The surface of the mRNA interferase MqsR that this nanobody covers centres on a helical stretch carrying S40, A41, L43, A44, V45, M47 and E48. Around it lie K14 and D53, also in helices, and the loop residues L37, L49, T50 and P73 to Q76.

Target sequence: MEKRSPHSKLSVVKALVEAGKVRATHSARLGAAALGLDLSAVLAVVMELTPADFYKSMTTHADHTVWQDVYRPSTQTGDVYLKLTVIDDVLIVSFKEL

Starting nanobody: QVQLQESGGGLVQAGGSLRLSCAASGGTSSIVAMGWFRQAPGKEREFVAASNTVRRTTYYADSVRGRFTISRDNAKNTVYLEMNSLKPEDTAVYYCAATSKPSSDYSVLSAFDFWGQGTQVTVSS

Predicted starting complex, target first:
Amino acid sequence: MEKRSPHSKLSVVKALVEAGKVRATHSARLGAAALGLDLSAVLAVVMELTPADFYKSMTTHADHTVWQDVYRPSTQTGDVYLKLTVIDDVLIVSFKEL
Amino acid sequence: QVQLQESGGGLVQAGGSLRLSCAASGGTSSIVAMGWFRQAPGKEREFVAASNTVRRTTYYADSVRGRFTISRDNAKNTVYLEMNSLKPEDTAVYYCAATSKPSSDYSVLSAFDFWGQGTQVTVSS
């Protein structure tokens, strides 16, 4: 399923990231590394997200109750595809060149 | 550890221009923001300008907006501050700052982990 509004508020996401309650999947870390970015740089992108960067929210194939928010921010490495979800913490699910 | 070296300070007449440089070395791949602060005699260190390294967002103190420009040379790990229309009130020691910690507000001292030794800017009337 998809929707045109974020499932998680950016204010909540940013508060969790600032509190260190954030992690990234292996694929997100690899995608960031391909762009020359470590986790700190990925989190810096997250801290500067705005509603204008939002693209869509979508459910996972495995669980239709779990929503993932997709953002497409511009960075100095180019435009990126950033997917995240909030569980107890922020999980950066994908980070890659758009 | 990250080391910062400022250069370009000096004496200039009011209305003049200066360009400050800050070169970063040692472990620079994790830096997510760089900026400039200044401290006049008898005053607290205050924010001047900052730039996010990944998203090209720039930030300026109201007192310098429109007169100062922050820019970066990513290949050299160097941040610049072009200061135009200088006033005697701009007289201060200018400090370069950098951080590896993502933040929602780069206009505060606590956002930055690494600091240069400072360079003096003196604006005469």

All the structures and shifts in binding described here come from computation, not from experiment. The model cannot place the starting nanobody on the target with any certainty, and this sequence serves as the best design so far until another outranks it.

Trial 1. What does V108->T do in the binder's CDR3? With no reliable pose, the valine has no known contacts.

Result: The ranking is essentially unchanged, and V108 stays. Threonine keeps valine's branched shape while adding a hydroxyl, and the nanobody's position remains uncertain.

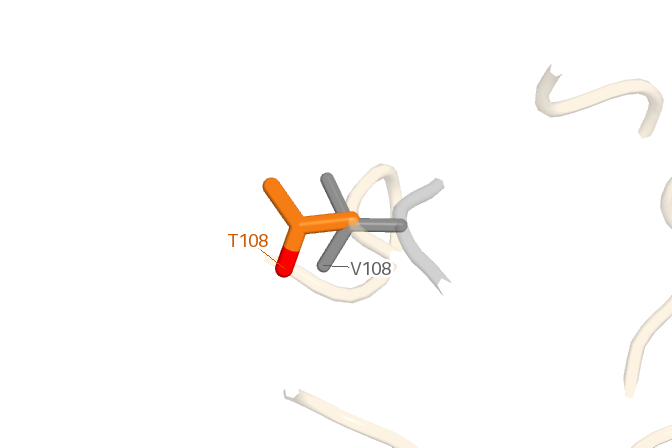
Close-up of V108->T, with the old side chain gray and the new one orange; target residues, blue in these views, are too distant to appear here. Each close-up shows one of several predicted models, with close polar atoms joined by dashes; the text follows the consensus of the predictions, so the two can differ.

Trial 2. How does the design respond to T57->R in CDR2, where the threonine likewise has no identifiable partner?

Result: It is predicted to bind worse, so T57 is kept. A long, positively charged side chain replaces a short polar one, but there is no dependable structure to explain the loss.

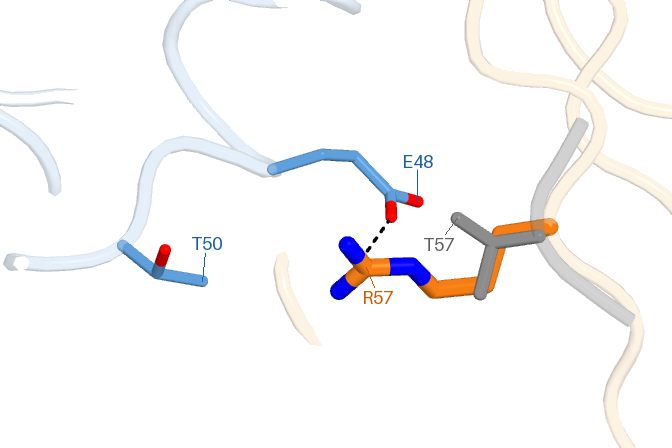
The change T57->R beside target residues E48 and T50.

Trial 3. What happens when V54->S and Y59->H are made together in CDR2? Neither original residue can be assigned contacts.

Result: Predicted affinity decreases, and both changes are dropped. Each reduces nonpolar surface, but the pose is still unresolved and their effects cannot be separated.

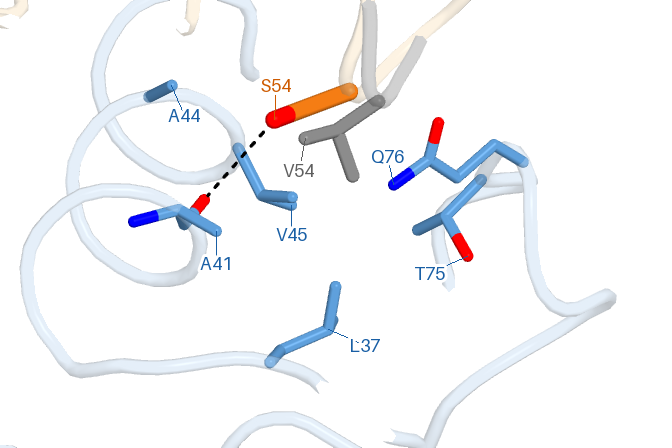
The change V54->S with target residues L37, A41, A44, V45, T75 and Q76.

Trial 4. How does S103->L fare in CDR3, replacing a small polar residue whose contacts are unknown?

Result: The variant ranks lower, and S103 remains. The larger, hydrophobic leucine brings no settled pose, so the cause is unclear.

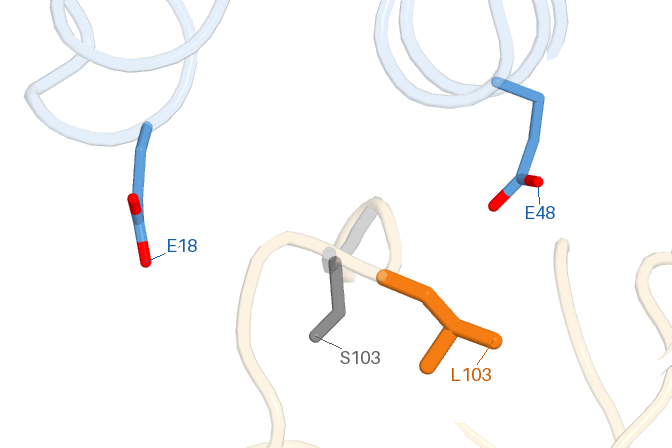
The change S103->L near target residues E18 and E48.

Trial 5. What comes of V32->L, which adds one carbon to a CDR1 side chain with no established contacts?

Result: Predicted affinity increases, making this the best design so far. The model now places the nanobody with confidence, with L32 resting against target S40, A41 and A44. These small residues leave a shallow patch on the helix, and leucine probably reaches across it better than the shorter valine.

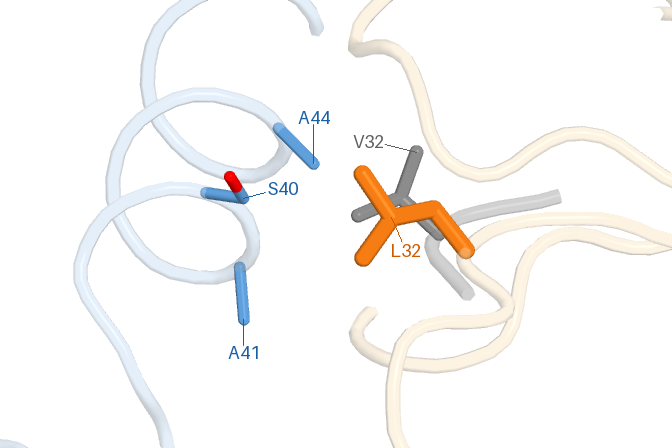
The change V32->L with target residues S40, A41 and A44.

Trial 6. With L32 in place, what is the effect of R56->G in CDR2? The arginine lies against target Q76.

Result: The design is predicted to bind better, and G56 is carried forward. Glycine only grazes Q76, but the backbone of the binder's neighbouring R55 gains a hydrogen bond to that residue, while R55 loses its contact with target V45. Glycine allows backbone angles that other residues resist, which may let CDR2 fit the target loop more comfortably.

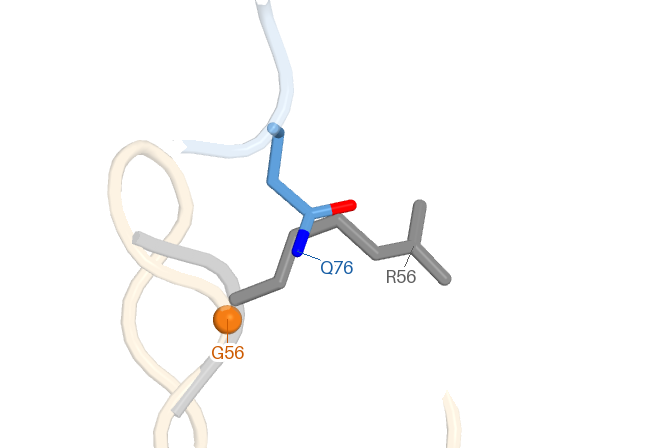
The change R56->G next to target Q76.

Trial 7. What follows from pairing L32->Y in CDR1 with R55->K in CDR2? L32 covers target S40, A41 and A44. R55 forms a salt bridge with target D53, hydrogen-bonds to the backbone of E48 and S74, leans on P73 and bonds to Q76 through its own backbone.

Result: Predicted affinity decreases sharply, and neither change is kept. The nanobody no longer has a clear position. Tyrosine may be too bulky for the helix patch, and lysine, though positive, lacks the flat guanidinium group that lets arginine donate hydrogen bonds in several directions. Either change or both could be responsible.

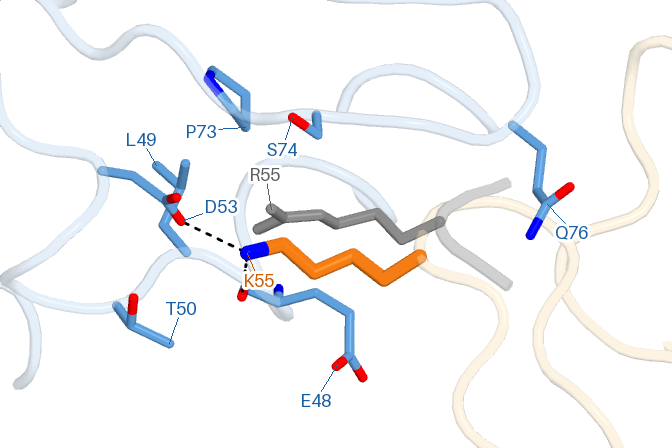
The change R55->K among target residues including E48, D53, P73, S74 and Q76.

Trial 8. What does R55->Y do on its own? It puts an aromatic ring in place of the CDR2 arginine that links target D53 with the backbone of E48 and S74.

Result: By the model, this variant is far less likely to bind, and R55 stays. No trustworthy pose survives. A neutral tyrosine cannot form the salt bridge, and its single hydroxyl is probably a poor substitute for arginine's spread of donors.

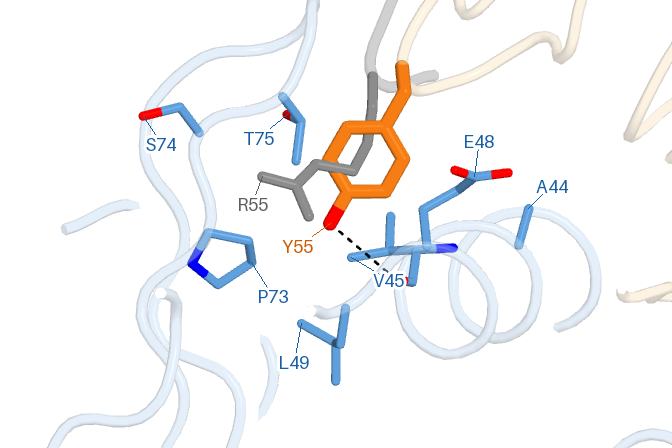
The change R55->Y with nearby target residues including V45, E48, P73 and S74.

Trial 9. How does R55->L compare, with a purely nonpolar side chain where arginine touches target P73 and makes those same polar links?

Result: It ranks far below the best design so far and is discarded. Again the model cannot settle on a placement. Leucine offers packing but neither charge nor side-chain hydrogen bonds, so together with the tyrosine variant it suggests that arginine's polar network anchors CDR2.

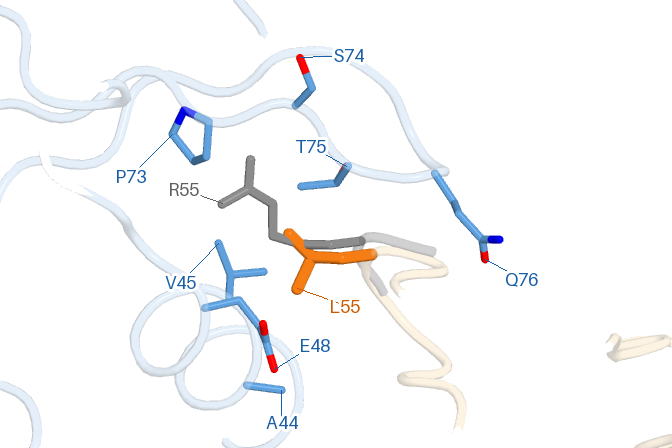
The change R55->L with target residues including V45, E48, P73, S74 and Q76.

Trial 10. What happens with S30->M in CDR1, where the serine makes no consistent contact with the target?

Result: The design ranks higher, and M30 joins L32 and G56 in the best design so far. Methionine reaches target L37, in a loop beside the helix. Its long, flexible side chain plausibly adds hydrophobic contact at the edge of the site that serine cannot supply.

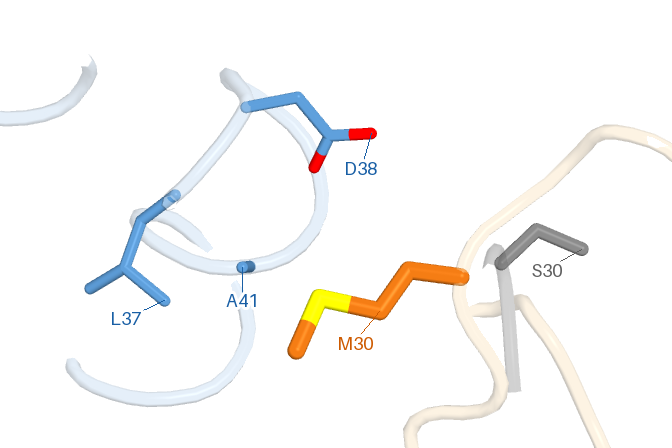
The change S30->M near target residues L37, D38 and A41.

Trial 11. What is the effect of L32->Q, exchanging the CDR1 leucine on target S40, A41 and A44 for a polar residue of similar size?

Result: The nanobody is predicted to bind much worse, so L32 is retained. The pose becomes uncertain once more. The target's alanine side chains offer an amide no hydrogen-bond partners, so burying it is probably costly. Since valine also ranks below leucine, this position seems to need both reach and nonpolar character.

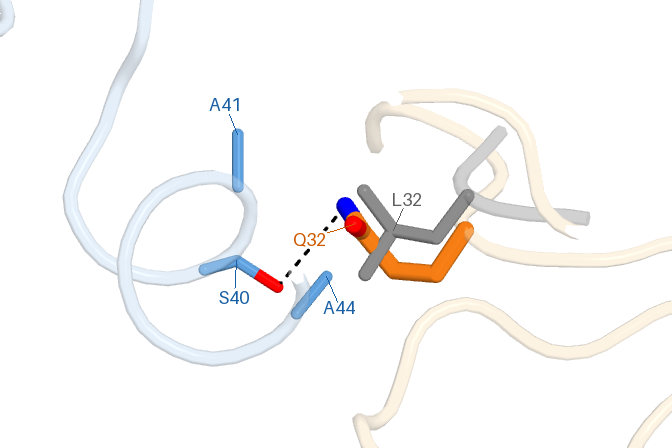
The change L32->Q with target residues S40, A41 and A44.

Trial 12. How does S104->V play out in CDR3? The serine only brushes target E18, M47 and E48.

Result: Predicted affinity decreases, and S104 stays. Valine does sit against target M47, so the contacts alone do not explain the drop. A branched, nonpolar residue may suit the loop's shape or the nearby glutamates less well than serine.

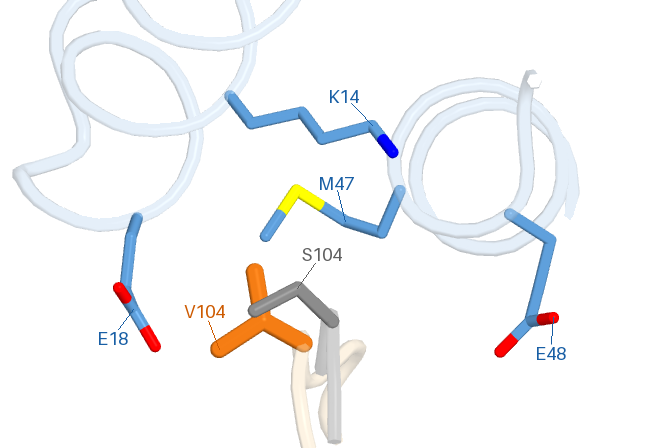
The change S104->V with target residues K14, E18, M47 and E48.

Trial 13. What does D105->S do, removing a negative charge from a CDR3 position with no lasting hold on the target?

Result: The model rates the variant less likely to bind, and D105 is kept. Serine makes no regular target contact either, so the interface gives no direct explanation. The aspartate might help shape CDR3 itself.

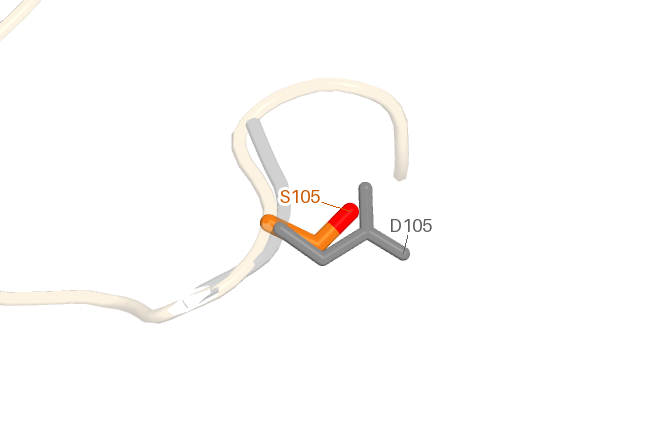
The change D105->S, with no target residue near enough to be drawn.

Trial 14. How does the design respond to Y59->W in CDR2, where the tyrosine hydrogen-bonds to target E48?

Result: It ranks lower, leaving Y59 in place. Tryptophan presses against E48 without that hydrogen bond. Elsewhere, binder T57 gains a hydrogen bond to E48 and binder S104 settles against target M47, yet these additions do not compensate. The larger ring may crowd the glutamate or shield its charge from water.

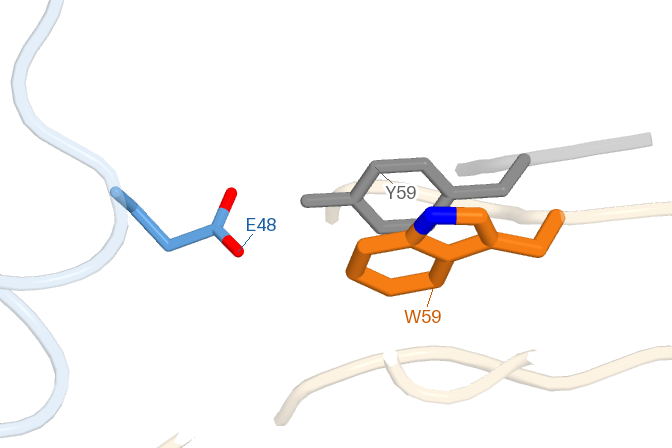
The change Y59->W beside target E48.

Trial 15. What about Y59->G, which removes that side chain altogether, along with the hydroxyl that bonds to target E48?

Result: Predicted affinity holds about level, and the best design so far keeps Y59. Glycine has no persistent contact with the target. The tyrosine's hydrogen bond therefore appears dispensable, and tryptophan's penalty more likely reflects its bulk than the loss of that bond.

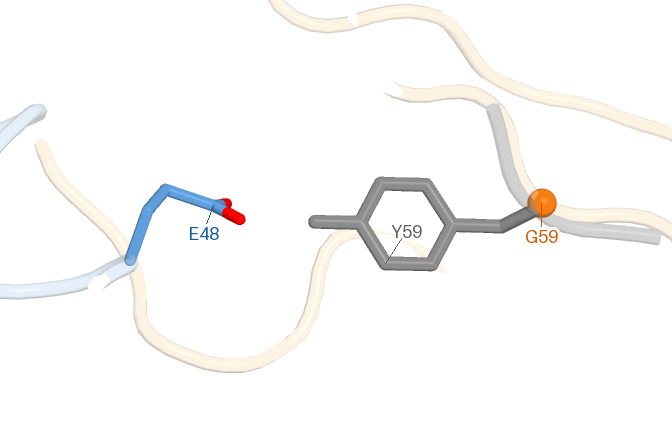
The change Y59->G beside target E48.

Trial 16. What happens when N52->S in CDR2 is combined with A111->P in CDR3? The asparagine hydrogen-bonds to target E48, while the alanine has no stable partner on the target.

Result: Predicted affinity increases greatly, and both changes are kept. S52 still hydrogen-bonds to E48, and P111, like the alanine, has no stable target contact. Other parts of the binder adjust: R55 regains contact with target V45, T57 hydrogen-bonds to target E48 and S104 meets target M47, while M30 loses its contact with target L37. The shorter serine may let CDR2 sit closer to the helix, and proline may stiffen CDR3, but neither change is tested alone. The T57 and S104 contacts also appear with Y59->W, which ranks lower, so they do not by themselves guarantee a gain.

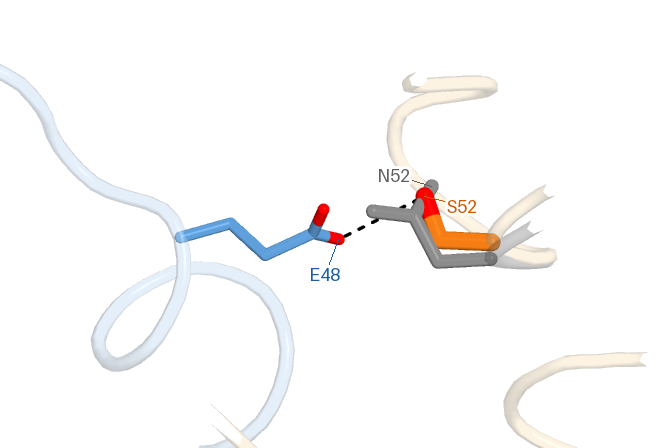
The change N52->S next to target E48.

The best design overall comes from trial 16 and carries S30->M, V32->L, N52->S, R56->G and A111->P. It ranks far higher than the starting nanobody, and its interface is modelled with confidence.

Final nanobody: QVQLQESGGGLVQAGGSLRLSCAASGGTSMILAMGWFRQAPGKEREFVAASSTVRGTTYYADSVRGRFTISRDNAKNTVYLEMNSLKPEDTAVYYCAATSKPSSDYSVLSPFDFWGQGTQVTVSS

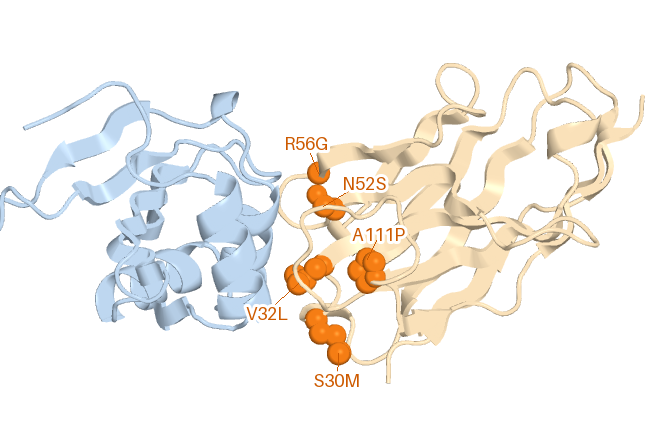
The whole final complex, with the target pale blue, the binder pale orange and the side chains that differ from the start shown as orange spheres.

Against this face of MqsR, the predictions favor a binder with two anchors. One is leucine at position 32, a medium-sized nonpolar side chain covering target S40, A41 and A44. The other is arginine at position 55, which pairs with target D53, hydrogen-bonds to the backbone of E48 and S74, and lies along V45, E48 and P73.

Around these anchors, the favored design meets target E48 with hydrogen bonds from the hydroxyl-bearing S52, T57 and Y59, and with packing from Y106. Binder V54 nestles among target L37, A41, V45 and T75 and shares a backbone hydrogen bond with Q76. From CDR3, P102 covers target L43 and A44, and the small S104 touches target M47. Several of these roles rest on the modelled structure alone, and Y59 appears dispensable in the design where it is tested. The predictions also favor glycine at 56, serine at 52 together with proline at 111, and methionine at 30, although its contact with target L37 does not persist.

What the predictions disfavor most is a polar amide at binder position 32, a neutral replacement for R55, or the pairing of tyrosine at 32 with lysine at 55. They also argue against tryptophan at 59, valine at 104 and serine in place of D105. An extra contact does not always raise predicted affinity, so each side chain is best matched in size and polarity to the patch it faces.